# Mutating a minibinder against transcription elongation factor GreB

Target, GreB from *Sandaracinus amylolyticus*: MSKAFLPEDTAVDAGPVLPPRPATPLPITPEGHRRLVEERAALTPGDEATKTRALVLDRILASVDVVPPALLDGGAGFGCAIDVRDERGARRTYVLVGPDEVDPAAGRITAESPIGRRLLRAKAGDVIENERGGKSEELEVIAVRVGA

Starting minibinder, 94 residues: SKDFYLKVVNPDKNSKNYPNRDKGLFSMLLSVDSLEELKKEVEEIIEAFKKFKKFSIILYDEDFDGFVEINVDFEDKKPKVEDFDFSKLEELFE

The predicted pose of the binder on its target:
């Protein structure tokens, strides 16, 4: 009987009513996918926050496509790491990633973000304009790396 | 349209069962055409997480340097989206 296959947690509270995931699977890098799988595996049974995070991670992992990093038209594409230098000489690294693995503090951003749109297709030697806190700055692309 | 990264975080910084508060409980990318649309999306998230009683919603604006933090507390009074300060974001929509 197919009902013997149902999860035993059907009587557990459903958690928050989350916004629906898009019908089309979202892209995720192989590294981002591994991080989420490892996070999910490391969760222990616990409080409501842990249960909610597990639910969220299960939803994500069921609805993503793992997409390997690749160049786009010879420049930065999905999954690429982009090394930049600002006008003061400070260096930063951005990685173009899927929406479920964004971490701005680590430089992981989407190609749909403002800075991500400007980095898409960028090549070493390019200078891009970035707006930050209402002020413009120029970033020089030092390198575009496909693999880690 | 304007893009925002929305994150829901657990306000209990001492919870041992959620060791990476920086990742939050939930996140999503929002693309909205107006402040009214943004407020509607935030209101839906507030309702979705009401069982936590207290939590924070962090909105990163499109340049990733700006953010708005909304602290929700259902134990004080029923939260309404109009009670929160979105003034930092108003000029983005003109």

The site on GreB included a proline-rich loop (P16 to P19), a helical face (E48, A49, T52, R53, V56), a largely nonpolar patch (P99, V102, P104, I109), and residues around P114 and R132. All structures and outcomes here were predicted by computation, and none was tested experimentally.

## F26W

Binder F26, in strand 2, lay against target L18, P19 and V56. The F26W mutant, built from the starting design, was predicted to be by far the weaker binder. It had no reliable bound pose, suggesting that the larger indole did not fit this nonpolar spot. The starting design remained the current lead.

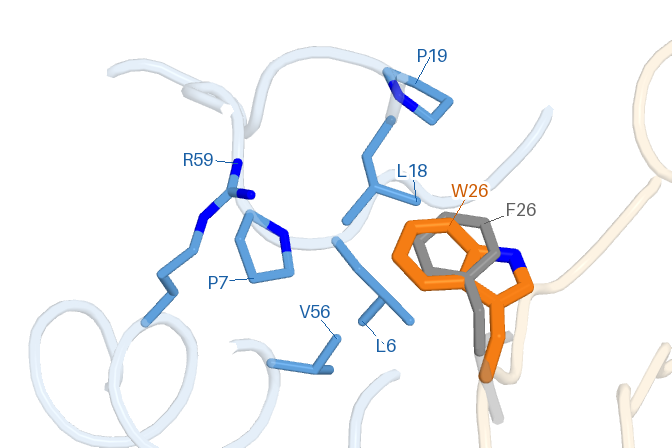
F26W near target L6, P7, L18, P19, V56 and R59, with the old side chain gray, the new one orange and target residues blue. These views use one predicted model apiece and draw its polar contacts as dashes; the discussion ignores those that don't recur across predictions.

## N10I and G24L

Binder N10 (strand 1) grazed target A49, and G24 (strand 2) grazed target R53. Introduced together, N10I and G24L improved predicted affinity, and the mutant became the current lead. L24 rested on target R53, I10 made no lasting contact, and binder K23 gained a salt bridge to target D47. Leucine may have helped by covering the arginine's aliphatic stem, though neither mutation was tried alone.

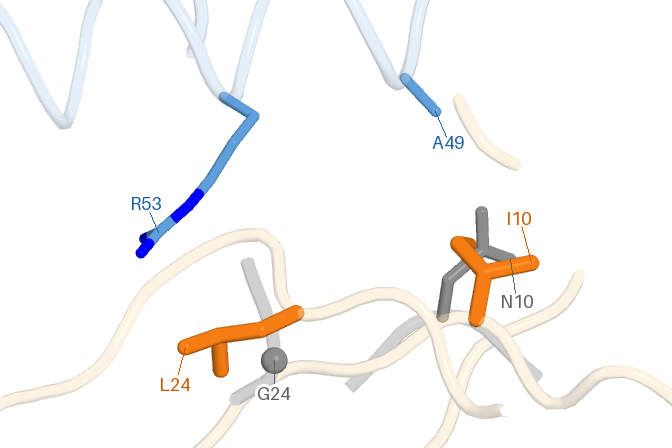
G24L and N10I with target A49 and R53.

## Y5D, F52M, Y60Q and E62W

Binder Y5 touched target V102, F52 met target E48, A49 and T52, Y60 lay on target P104, and E62 hydrogen-bonded to target S113. For the Y5D, F52M, Y60Q and E62W mutant, computed affinity stayed about level, and the mutations were not kept.

W62 spread over target V102, P104 and S113, D5 touched P104, and M52 retained E48 and A49. Q60 disengaged, and binder K51 and D65 lost a salt bridge to target E48 and packing against target R132, respectively. Gains and losses may have cancelled.

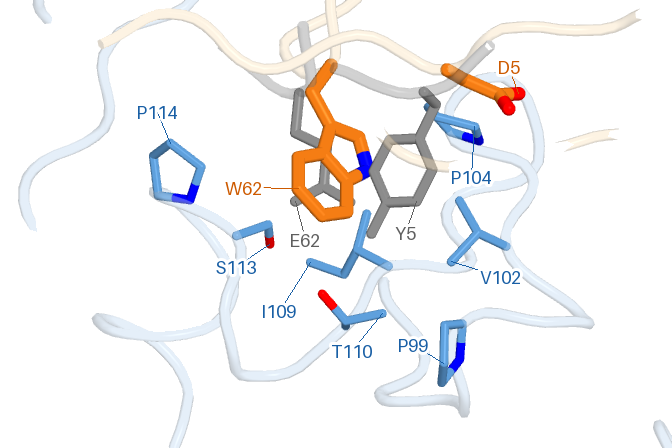
E62W and Y5D with target residues including V102, P104 and S113.

## F26E and A48E

F26E replaced the ring contacting target L18, P19 and V56, while A48E changed a helix 1 residue that skimmed target P16 and V17. Versus the current lead, the mutant was predicted to bind far worse and was dropped. No dependable pose emerged. Burying carboxylates against nonpolar residues was a likely cost, though either mutation could have been responsible.

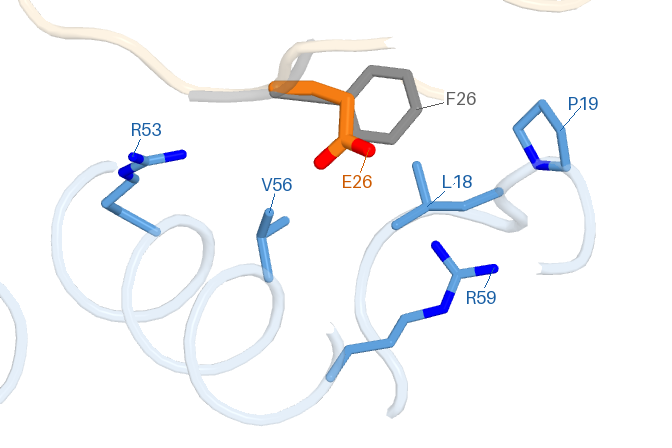
F26E laid onto the earlier design's pose, beside target L18, P19, R53, V56 and R59.

## L25V, F49L, F52Y and E62I

Binder L25 touched target A49, F49 met target P16 and L18, F52 covered target E48, A49 and T52, and E62 hydrogen-bonded to target S113. With L25V, F49L, F52Y and E62I, the modelled interaction lost much of its strength, and the current lead stood. The mutant could not be placed reliably, so its contacts offered no explanation.

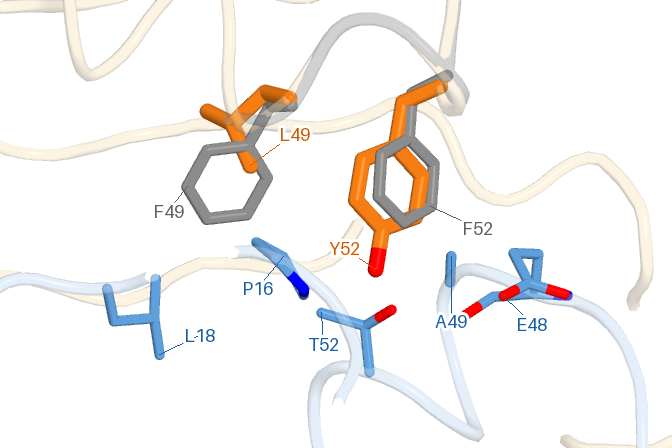
F52Y and F49L laid onto the earlier design's pose, with target P16, L18, E48, A49 and T52.

## F49L

F49L alone replaced the helix 1 ring resting on target P16 and L18. The mutant was predicted to be neither clearly stronger nor weaker than the current lead and was not adopted.

L49 made no stable contact, and the pose shifted. Binder F26 left target L18 and I45 left target P19, while A48 gained target V17 and F64 gained target V102 and I109, perhaps in compensation. F49L by itself therefore did not explain the preceding mutant's large loss.

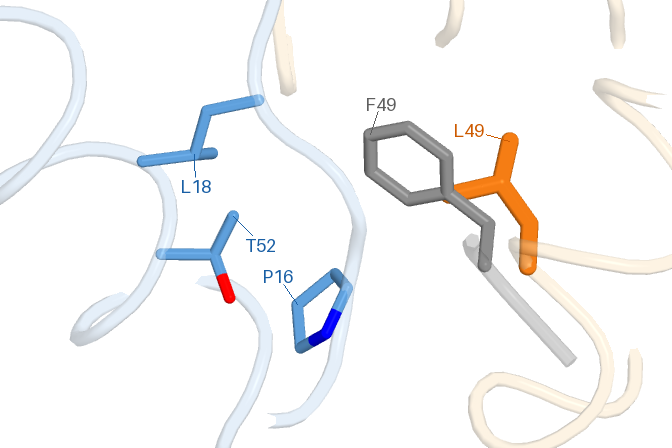
F49L with target P16, L18 and T52.

## L25A, A48F, K51R and E62Q

Binder L25 contacted target A49, A48 brushed target P16 and V17, K51 formed salt bridges with target D13 and E48, and E62 hydrogen-bonded to target S113. Introducing L25A, A48F, K51R and E62Q severely compromised predicted affinity, and none was kept. The bound pose was uncertain. Lost packing at position 25 or crowding at 48 was plausible, but the effects could not be separated.

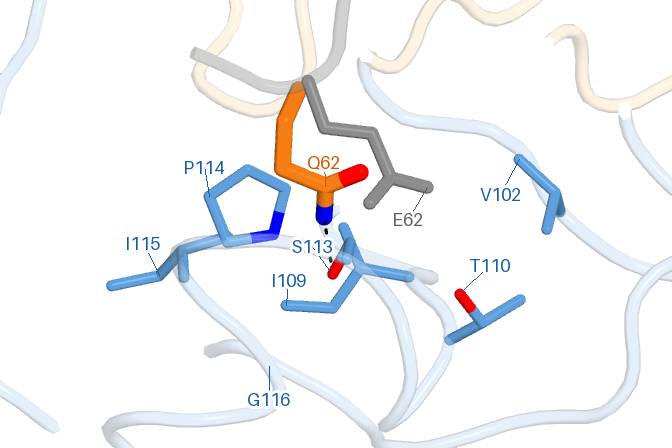
E62Q with target residues including I109, T110, S113 and P114.

## D63N

Binder loop residue D63 lay against target P114 and shared a backbone hydrogen bond with target G133. For the D63N mutant, predicted affinity rose, making it the current lead.

N63 only grazed target P114 and E131, but binder F64 settled onto target V102 and I109, and I10 onto target A49. Removing the charge may have let the loop present its neighboring phenylalanine better to the nonpolar patch.

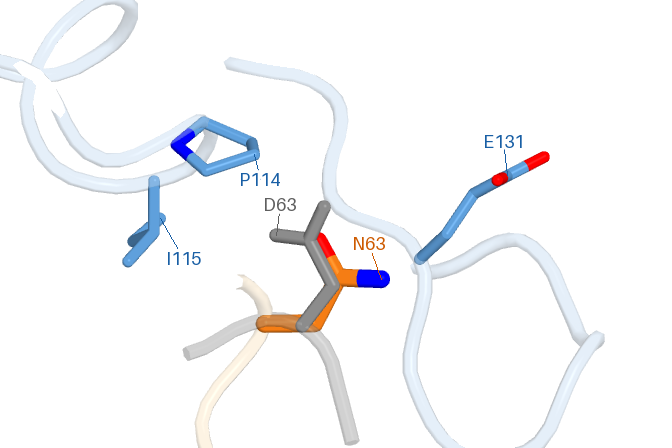
D63N with target P114, I115 and E131.

## Y5F, F52V, N71K and K78P

Binder Y5 lay on target V102 and P104 and hydrogen-bonded to the V102 backbone. F52 covered target E48, A49 and T52, while N71 and K78 had no consistent contacts. Versus the current lead, the Y5F, F52V, N71K and K78P mutant was predicted to bind better, and all four mutations were carried forward.

F5 retained both packing partners, suggesting that the hydroxyl was dispensable. V52 touched only target A49, and K71 and P78 stayed off the interface. Binder L24 gained a backbone hydrogen bond to target R53, and F49 traded target P16 for T52. Binder I10 lost its packing on target A49, and K51 its salt bridge to target E48. The smaller valine may have let its neighbors settle closer, but no mutation was isolated.

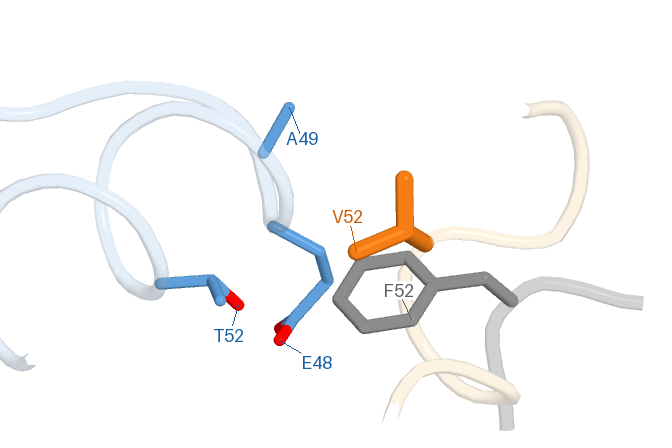
F52V with target E48, A49 and T52.

## F49M and E62Q

Binder F49 now rested on target L18 and T52, and E62 on target P114. With F49M and E62Q, the computed interaction weakened greatly, and the pair was discarded. M49 touched target P16 instead, Q62 stayed on P114, and binder I45 lost target P19. Because F49L had been tolerated despite similar losses, these contacts did not fully explain the drop, and E62Q could not be ruled out.

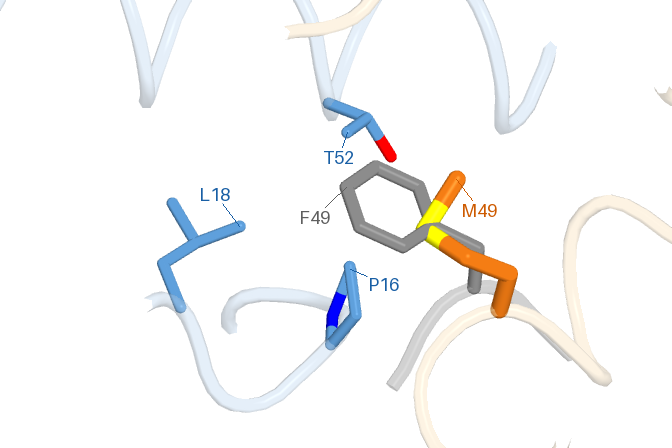
F49M with target P16, L18 and T52.

## P19I and E62N

The binder's own P19, in a loop, had no regular target contact, while E62 touched target P114. The P19I and E62N mutant was predicted to be about as strong a binder as the current lead, which was retained. Binder I19 stayed off the target and N62 kept the contact, suggesting that position 62 did not need a negative charge.

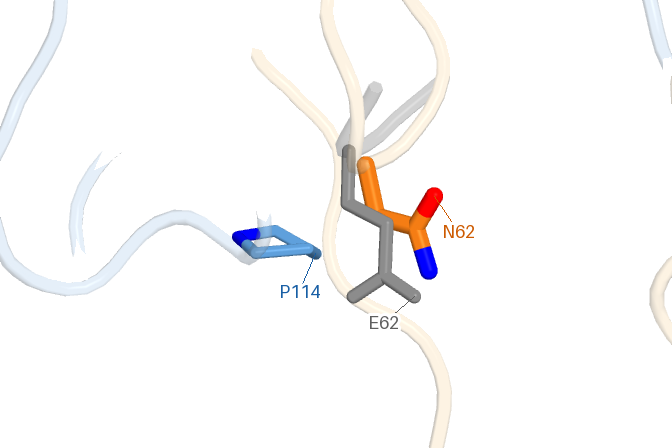
E62N with target P114.

## F26I, S27Q, E44R and K51N

Binder F26 met target L18, P19 and V56, K51 lay along target E48, and S27 and E44 had no persistent contacts. Together, F26I, S27Q, E44R and K51N reduced predicted affinity and were not kept.

I26 held target P19 and V56 but missed L18. Q27 hydrogen-bonded to the backbone of target P99 and V102, N51 still touched target E48, and R44 remained unengaged. Binder I45 and Y60 lost target P19 and P104, respectively. The new hydrogen bonds apparently did not repay the lost nonpolar packing.

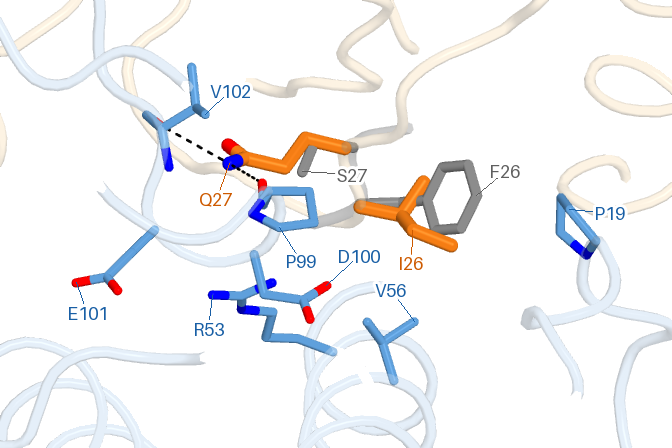
F26I and S27Q with target residues including P19, V56, P99 and V102.

## F5W

Binder F5, in strand 1, sat against target V102 and P104. For the F5W mutant, predicted affinity fell sharply, so phenylalanine stayed. W5 contacted target P99 and V102, leaving P104, and binder F64 lost target V102. The bulkier ring probably disturbed the way positions 5 and 64 shared this patch.

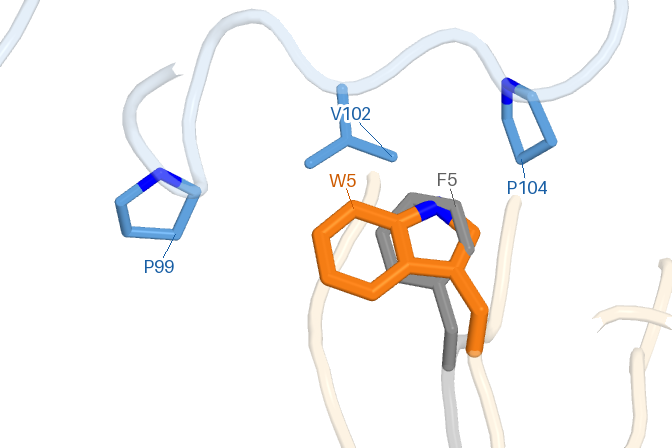
F5W with target P99, V102 and P104.

## I10L

Binder I10 made only glancing contact with target A49. Versus the current lead, I10L was expected to bind about equally well and was not adopted. L10 met target A49 more fully, but this small contact seemed to add little.

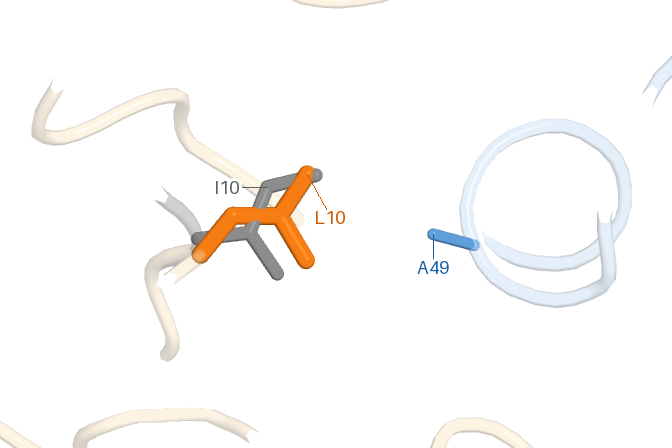
I10L with target A49.

## R21K

Binder R21 sat in a loop without sustained target contact. The R21K mutant roughly kept the predicted strength of the current lead and did not replace it. K21 also stayed clear, although binder I10 closed onto target A49. Conserving the charge away from the interface probably changed little.

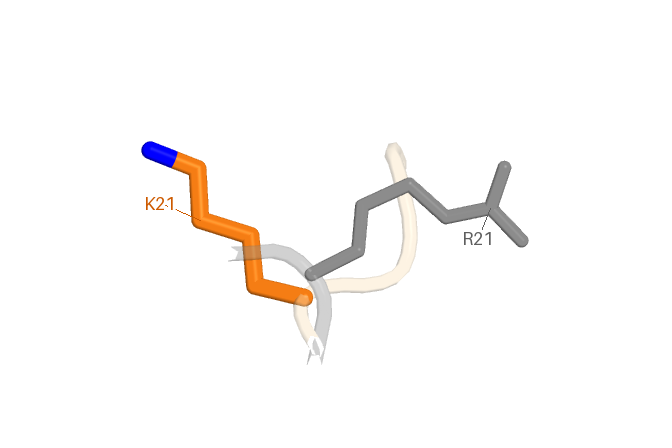
R21K, with no target residue near enough to be drawn.

## The resulting design

The best design carried Y5F, N10I, G24L, F52V, D63N, N71K and K78P. It was predicted to bind far better than the starting design, with a confidently modelled interface.

Final sequence: SKDFFLKVVIPDKNSKNYPNRDKLLFSMLLSVDSLEELKKEVEEIIEAFKKVKKFSIILYDENFDGFVEIKVDFEDKPPKVEDFDFSKLEELFE

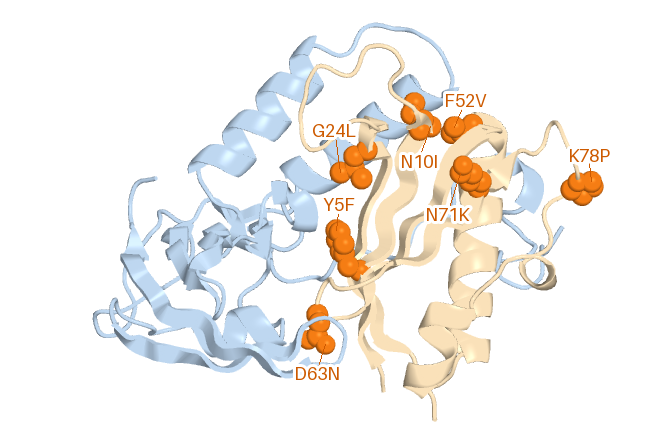
The final complex, with the target pale blue, the binder pale orange and side chains that differ from the start as orange spheres.

## What GreB wanted from a binder

The predictions favored a mostly nonpolar interface built around binder strand 2. F26 met target L18, P19 and V56, supported by M28 and I45 on target P19. Leucines at 24 and 25 covered target R53 and A49, and both made backbone hydrogen bonds to R53. On helix 1, F49 spanned target L18 and T52, and valine sufficed at binder position 52.

At the second nonpolar patch, the favored design placed F5 and F64 on target V102 and P104, with Y60 on target P104 and L29 on target P99. In the loop carrying F64, neutral asparagine was preferred to aspartate at 63, and D65 reached target R132 and G133.

The predictions argued most clearly against tryptophan at binder positions 5 and 26. Every mutant that replaced F26 fared worse, as did those that shortened L25, enlarged A48 or carried E62Q, although the last three changes appeared only alongside others. Conservative swaps at binder positions 10 and 21 made little predicted difference.